Engineer: How does a small helical binder cover a surface where exposed hydrocarbon side chains lie among acidic and basic ones? The target is 2-amino-4-hydroxy-6-hydroxymethyldihydropteridine diphosphokinase from the Terrabacteria group.

Target sequence: MPVREKDFATAYLGLGSNLGDREGNLQRAVAILTATEGIEVERLSSWYETAPVGKTDQGWFLNGVAKIKTTMLPRELLLTVLAIEQRLGRVRRERWGPRNIDIDILLYDDLTVNEPDLAIPHPRLMERAFVLIPLAEIAPELILPDGRPAGVAAAGPFPGQEVLPYRGNRC

Starting minibinder, 70 residues: EPEMTEEEAAEFLYEEEGDKLSELLGRPKTRESALEVVREIVEMPDVYAVIRGRARRWRRRKRRLGLWRR

Folding the sequences together gives this model.
Amino acid sequence: MPVREKDFATAYLGLGSNLGDREGNLQRAVAILTATEGIEVERLSSWYETAPVGKTDQGWFLNGVAKIKTTMLPRELLLTVLAIEQRLGRVRRERWGPRNIDIDILLYDDLTVNEPDLAIPHPRLMERAFVLIPLAEIAPELILPDGRPAGVAAAGPFPGQEVLPYRGNRC
Amino acid sequence: EPEMTEEEAAEFLYEEEGDKLSELLGRPKTRESALEVVREIVEMPDVYAVIRGRARRWRRRKRRLGLWRR
């Protein structure tokens, strides 16, 4: 049997916000993660300003990646991040619409999980500059599912995907 | 045992988590910034309950050692 109850797993979370106070939403998410029993945020990337992918009538995102240590199993971690999304996404009582925050599980140790509501590695990980660039900032030597270091994968190219440093390194 | 106030929970975060949060978020380590964090999470009862429990244990430890200050 694995000894997960006595070991920490390393996971990477993708963070994104494109509505409201984007930087504030992301900061709140990180503060909540840090306060959560069983999660230690070990590293956090800079924020990046990124153009929306797919539907192009949305505003630009702020994106980043967090490296965490956790005692939670993948399902427990999923439920936790969904609860944080739900709490922070409910600024007002609105119908289903854009969320203030997205938190995605990108990687969890070297595990593969393929369940209807949980896929690890994240299915879009290798396709998204707004994930790979901040991931490579904090973990350039991390070996990705295709065998490349994150720093190599983040060099692109990523046609049609703009990722810019966020000016928010202030005060 | 007295009820844990938001200010006491903020003091706990400042003392025990403040350096880490300051490094991660690029925000100054201040008691005011710790209080801002508490104000954000008070609306999440499960998370806040954990912080209050940790803060109560921390407060008890400081009282036992005679280190409590305002």

Analyst: It has to shield nonpolar surface from water without burying charges that lack partners. Every structure and binding outcome here is a computed prediction, not a laboratory measurement.

Engineer: Each step edits the working design, the best so far. What does L21Y do in the binder's first helix?

Analyst: It ranks worse, so leucine stays. L21 rests against target A31 and T34, whereas the tyrosine variant has no reliably modelled placement. The larger, more polar ring may fit poorly, but there are no contacts to confirm that.

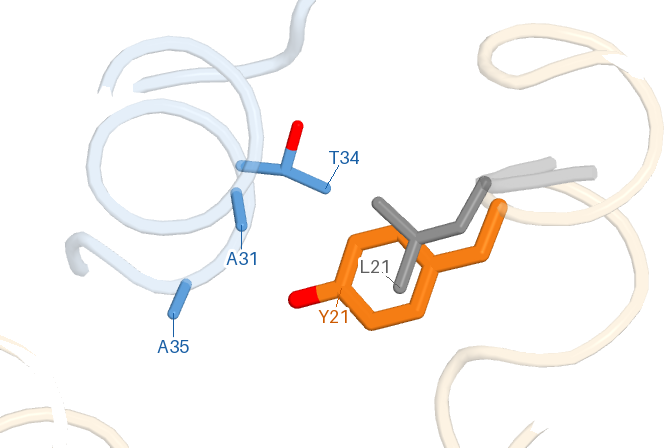
L21Y near target A31, T34 and A35, with the old side chain gray, the new one orange and target residues blue. These views use one predicted model apiece and draw its polar contacts as dashes; only those that persist from model to model count as bonds in the text.

Engineer: And A34F, in the second helix?

Analyst: It is predicted to bind worse and is dropped. Binder A34 has no consistent target contact, and with phenylalanine the complex is too uncertain to interpret. Perhaps the ring disturbs the binder's own packing.

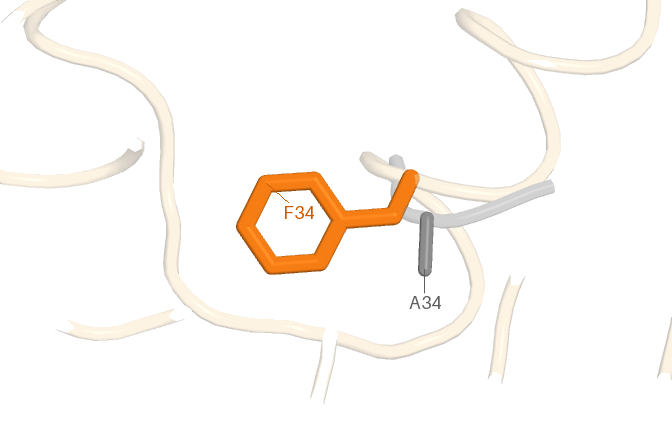
A34F, with no target residue near enough to draw.

Engineer: What about V50G, in the third helix?

Analyst: The modelled interface improves greatly, and V50G enters the working design. Valine grazes target A35 and E37; glycine grazes only E37. Elsewhere, binder L21 trades target T34 for V30, and binder E40 reaches target L88. Removing a branched side chain may let the helices settle more comfortably.

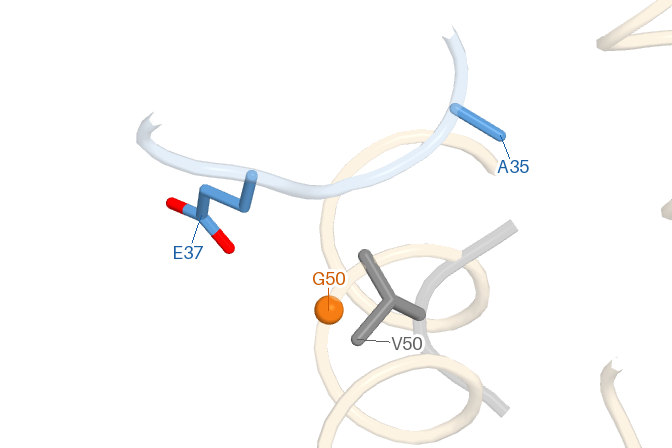
V50G beside target A35 and E37.

Engineer: Farther along that helix, R57N?

Analyst: The ranking hardly moves, and arginine stays. Neither side chain holds a steady target contact in this design, which may explain the indifference.

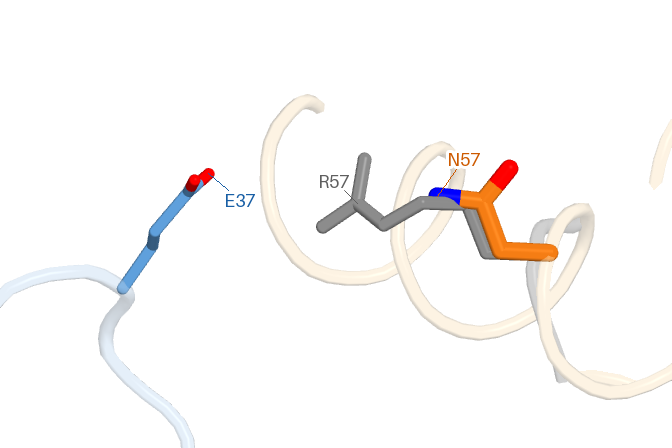
R57N with target E37.

Engineer: How does L24F fare in the first helix?

Analyst: It is expected to reduce affinity sharply and is discarded. Leucine lies against target strand residues V41, R43 and L44. Phenylalanine exchanges R43 for V30, while binder L21 loses V30 and binder R27 stops packing against target Q27. The ring seems to crowd its neighbours, despite a new hydrogen bond from binder L25's backbone to Q27.

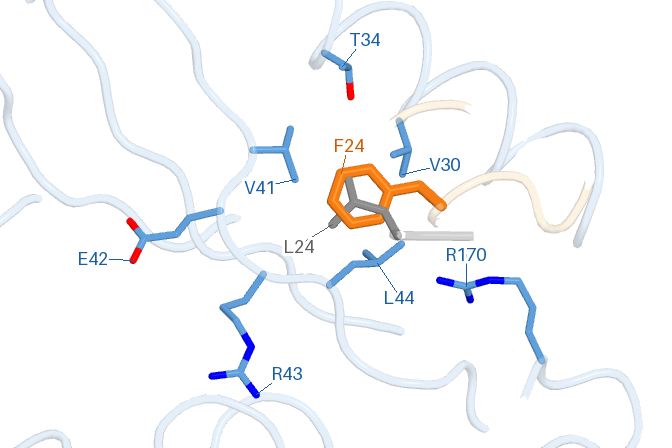
L24F among target V30, T34, V41, E42, R43, L44 and R170.

Engineer: And I51L, in the third helix?

Analyst: This one is predicted to bind better and is carried forward. Leucine touches target A35 more lightly than isoleucine does, and binder K20 gains a hydrogen bond to the backbone of target E42. Leucine branches farther from the backbone and generally suits helices better, so the benefit may be indirect.

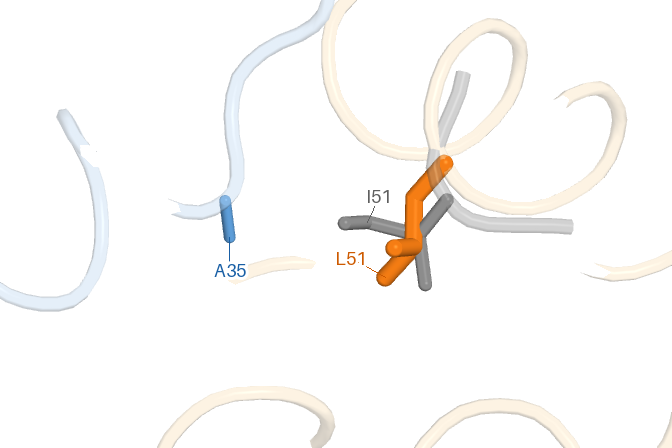
I51L beside target A35.

Engineer: What follows from I41M, in the second helix?

Analyst: It ranks about the same, so isoleucine remains. Both cover target I32, and the longer methionine also reaches A35. Added contact need not improve a prediction.

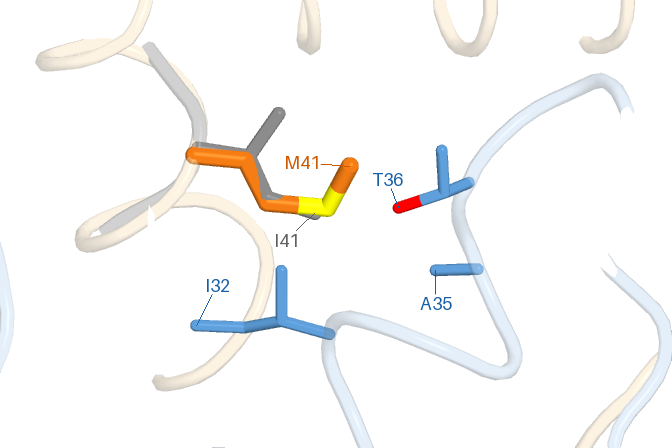
I41M with target I32, A35 and T36.

Engineer: What about L25M, in the first helix?

Analyst: The modelled interface deteriorates, and leucine is retained. Either residue meets target Q27 and V30, but with methionine, binder K20 loses its bond to target E42 and binder V47 leaves target T36. The more flexible chain may brace the helix less well.

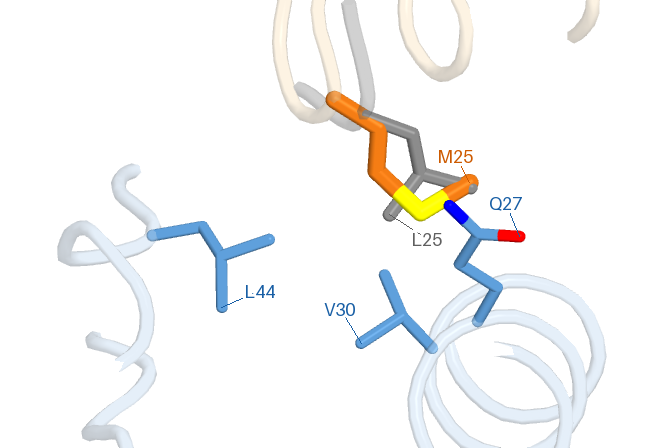
L25M near target Q27, V30 and L44.

Engineer: In the following loop, R27M?

Analyst: It is predicted to be harmless, but offers no gain and is left out. Arginine forms a salt bridge with target E23 and both hydrogen-bonds to and leans on target Q27. Methionine only brushes Q27, while binder E40 picks up target R28. Those polar links may be worth little in competition with water.

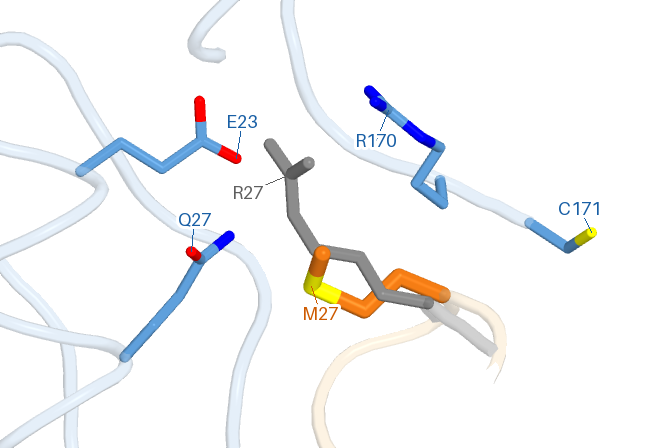
R27M with target E23, Q27, R170 and C171.

Engineer: And E40W, in the binder's second helix?

Analyst: Predicted binding is essentially unchanged, so glutamate stays. Its salt bridge with target R87 gives way to tryptophan packing against R28, R87 and L88, plus a backbone hydrogen bond to R87. Binder V47 loses target T36. The gains and losses plausibly cancel.

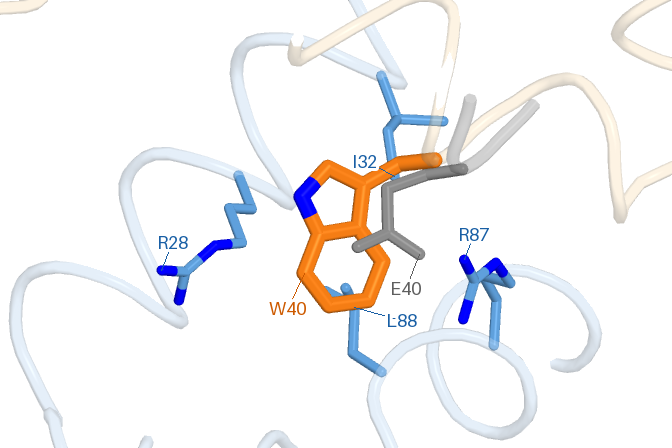
E40W among target R28, I32, R87 and L88.

Engineer: Back in the loop, what does G26E do?

Analyst: It ranks level with the working design and is not adopted. Glycine skims target C171, while glutamate finds no lasting partner and probably faces water. Binder R27 loses its hydrogen bond to target Q27, again without apparent cost.

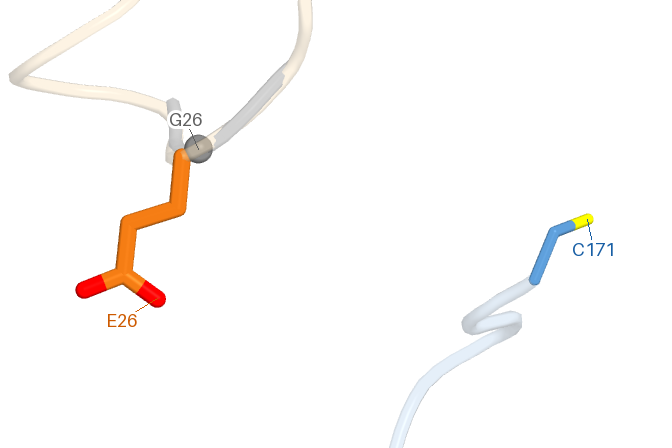
G26E near target C171.

Engineer: Next door, L25E?

Analyst: It is predicted to be very harmful and is rejected. Glutamate keeps leucine's contact with target Q27 but loses V30, and binder K20's bond to target E42 disappears. A carboxylate is costly to strip of water, so it is probably a poor cover for valine.

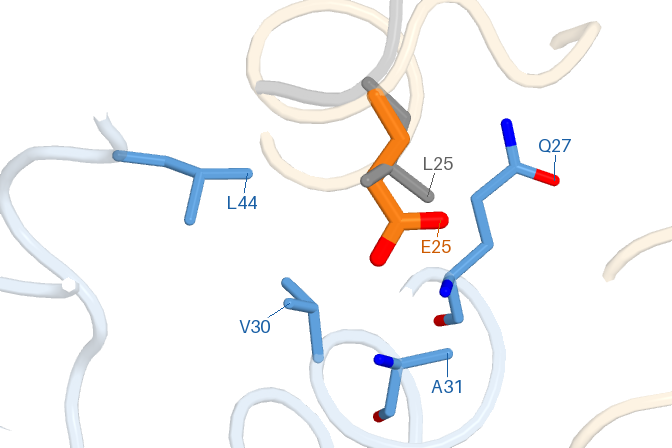
L25E with target Q27, V30, A31 and L44.

Engineer: How about V47L, in the third helix?

Analyst: The modelled interface is about as good as before, and valine stays. Its packing against target T36 becomes glancing contact with I32, T36, T80 and I84, while binder E40 gains target R28. There appears to be room for leucine but no reward.

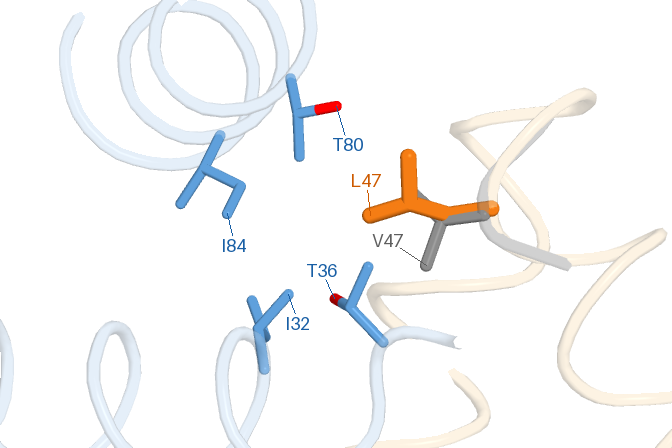
V47L among target I32, T36, T80 and I84.

Engineer: And R54L, in the same helix?

Analyst: It ranks far worse, so arginine is kept. R54 hydrogen-bonds to the backbone of target A35 and lies along E37. Leucine touches A35, but its side chain cannot donate that bond. The binder shifts and its V47 loses target T36, suggesting that arginine anchors this helix.

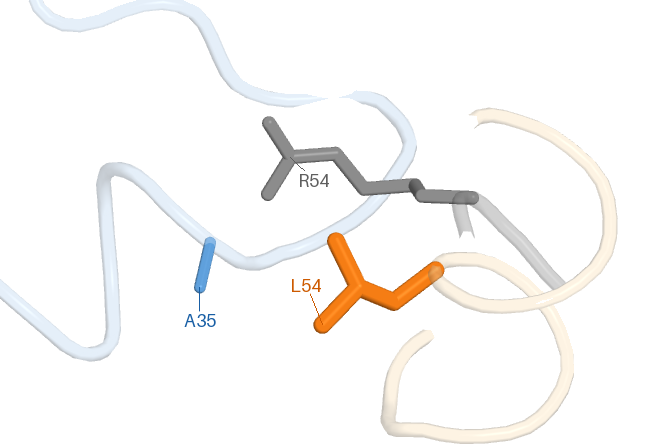
R54L beside target A35, with the old binder laid onto the new pose.

Engineer: What does the loop make of G26I?

Analyst: The design is predicted to bind much worse, and glycine remains. In place of a faint touch on target C171, isoleucine presses on Q27 and V30. Binder L21 moves from target V30 to T34, and binder K20 loses its bond to target E42. Since glutamate is tolerated here, the likely trouble is branched, greasy bulk intruding on the interface.

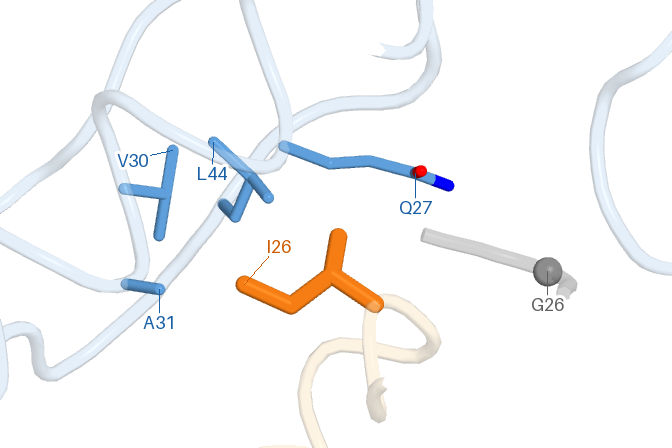
G26I near target Q27, V30, A31 and L44, with the old binder laid onto the new pose.

Engineer: What about R27M+E40R together?

Analyst: The modelled interface deteriorates badly, and neither is kept. Binder M27 gives up arginine's links to target E23 and Q27, barely reaching A31. Binder R40 loses glutamate's bridge to target R87 and sits against the positive R28, and the first helix's contacts rearrange. R27M alone and E40W are both tolerated, so charge repulsion is a reasonable suspect, though no step isolates E40R.

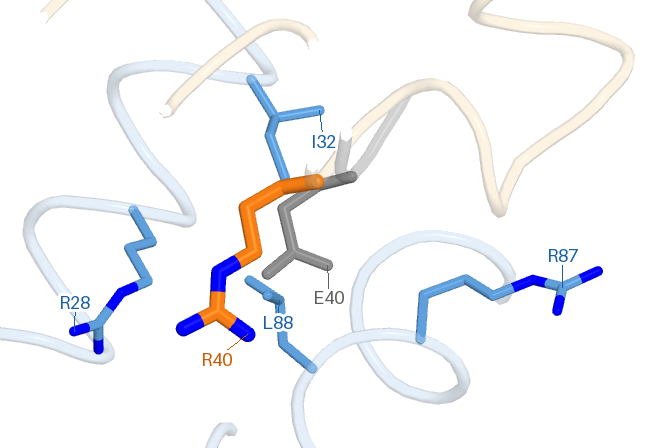
E40R among target R28, I32, R87 and L88.

Engineer: And G50V, restoring the starting residue?

Analyst: Expected affinity falls steeply, so glycine stays. Valine bears on target E37, which glycine only grazes. Binder E40 gains target R28, but binder K20 and V47 lose target E42 and T36, respectively. This supports the idea that valine here hinders the binder's seating.

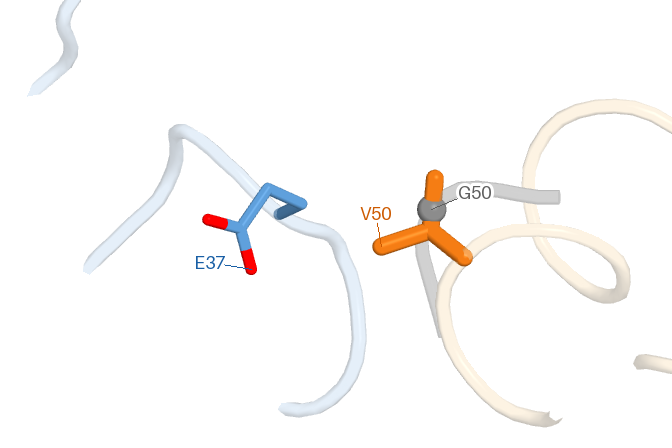
G50V beside target E37.

Engineer: What comes of K29F+G53R, in the loop and third helix?

Analyst: The pair is predicted to be helpful, and both are kept. Neither old residue has a stable target contact. Now F29 covers target A31, and R53 forms a salt bridge with target E37. Binder K20 bridges to target E40 and switches its backbone partner from E42 to V41. Binder L21 regains target T34, while binder R27 lets go of target Q27. Nonpolar burial and charge pairing could each contribute, but their shares cannot be separated.

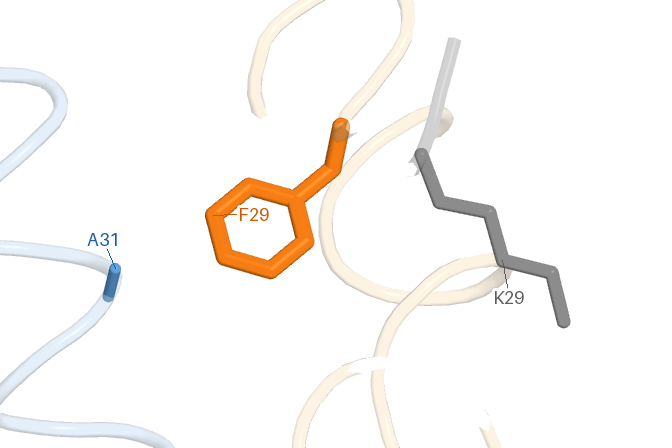
K29F beside target A31.

Engineer: Which design is best overall?

Analyst: The one carrying K29F+V50G+I51L+G53R. It ranks far better than the start, with a confidently predicted interface.

Its sequence: EPEMTEEEAAEFLYEEEGDKLSELLGRPFTRESALEVVREIVEMPDVYAGLRRRARRWRRRKRRLGLWRR

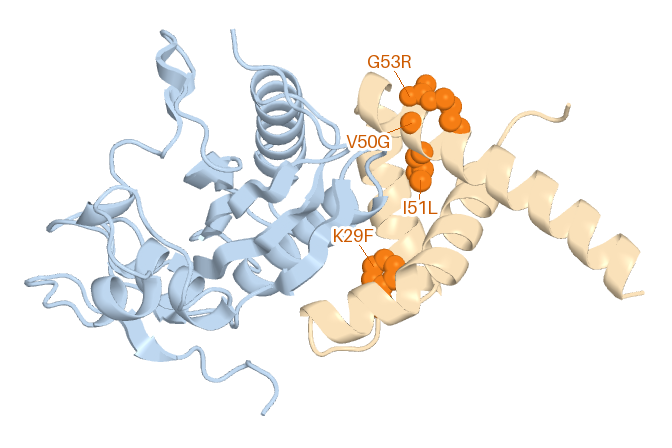
The final complex, with the target pale blue, the binder pale orange and side chains that differ from the start as orange spheres.

Engineer: So what does this target want from a binder?

Analyst: The predictions favor a closely fitted nonpolar centre. Binder leucines 21, 24 and 25 cover the target surface around V30, A31, V41 and L44. Binder F29, V37, I41 and M44 extend that cover across target A31, I32 and I84.

At the rim they favor complementary polar groups. Binder K20 pairs with target E40 and the V41 backbone, and binder R54 bonds to the backbone of target T34 and A35. Binder R53 and R57 meet target E37 in the final model. Binder E40 pairs with target R87 and R99, although tryptophan is tolerated there. In the binder's third helix, glycine is preferred to valine at 50, and leucine to isoleucine at 51.

They disfavor aromatic rings at binder positions 21, 24 and 34, methionine or especially glutamate at 25, isoleucine at 26, leucine at 54, and probably a positive charge at 40.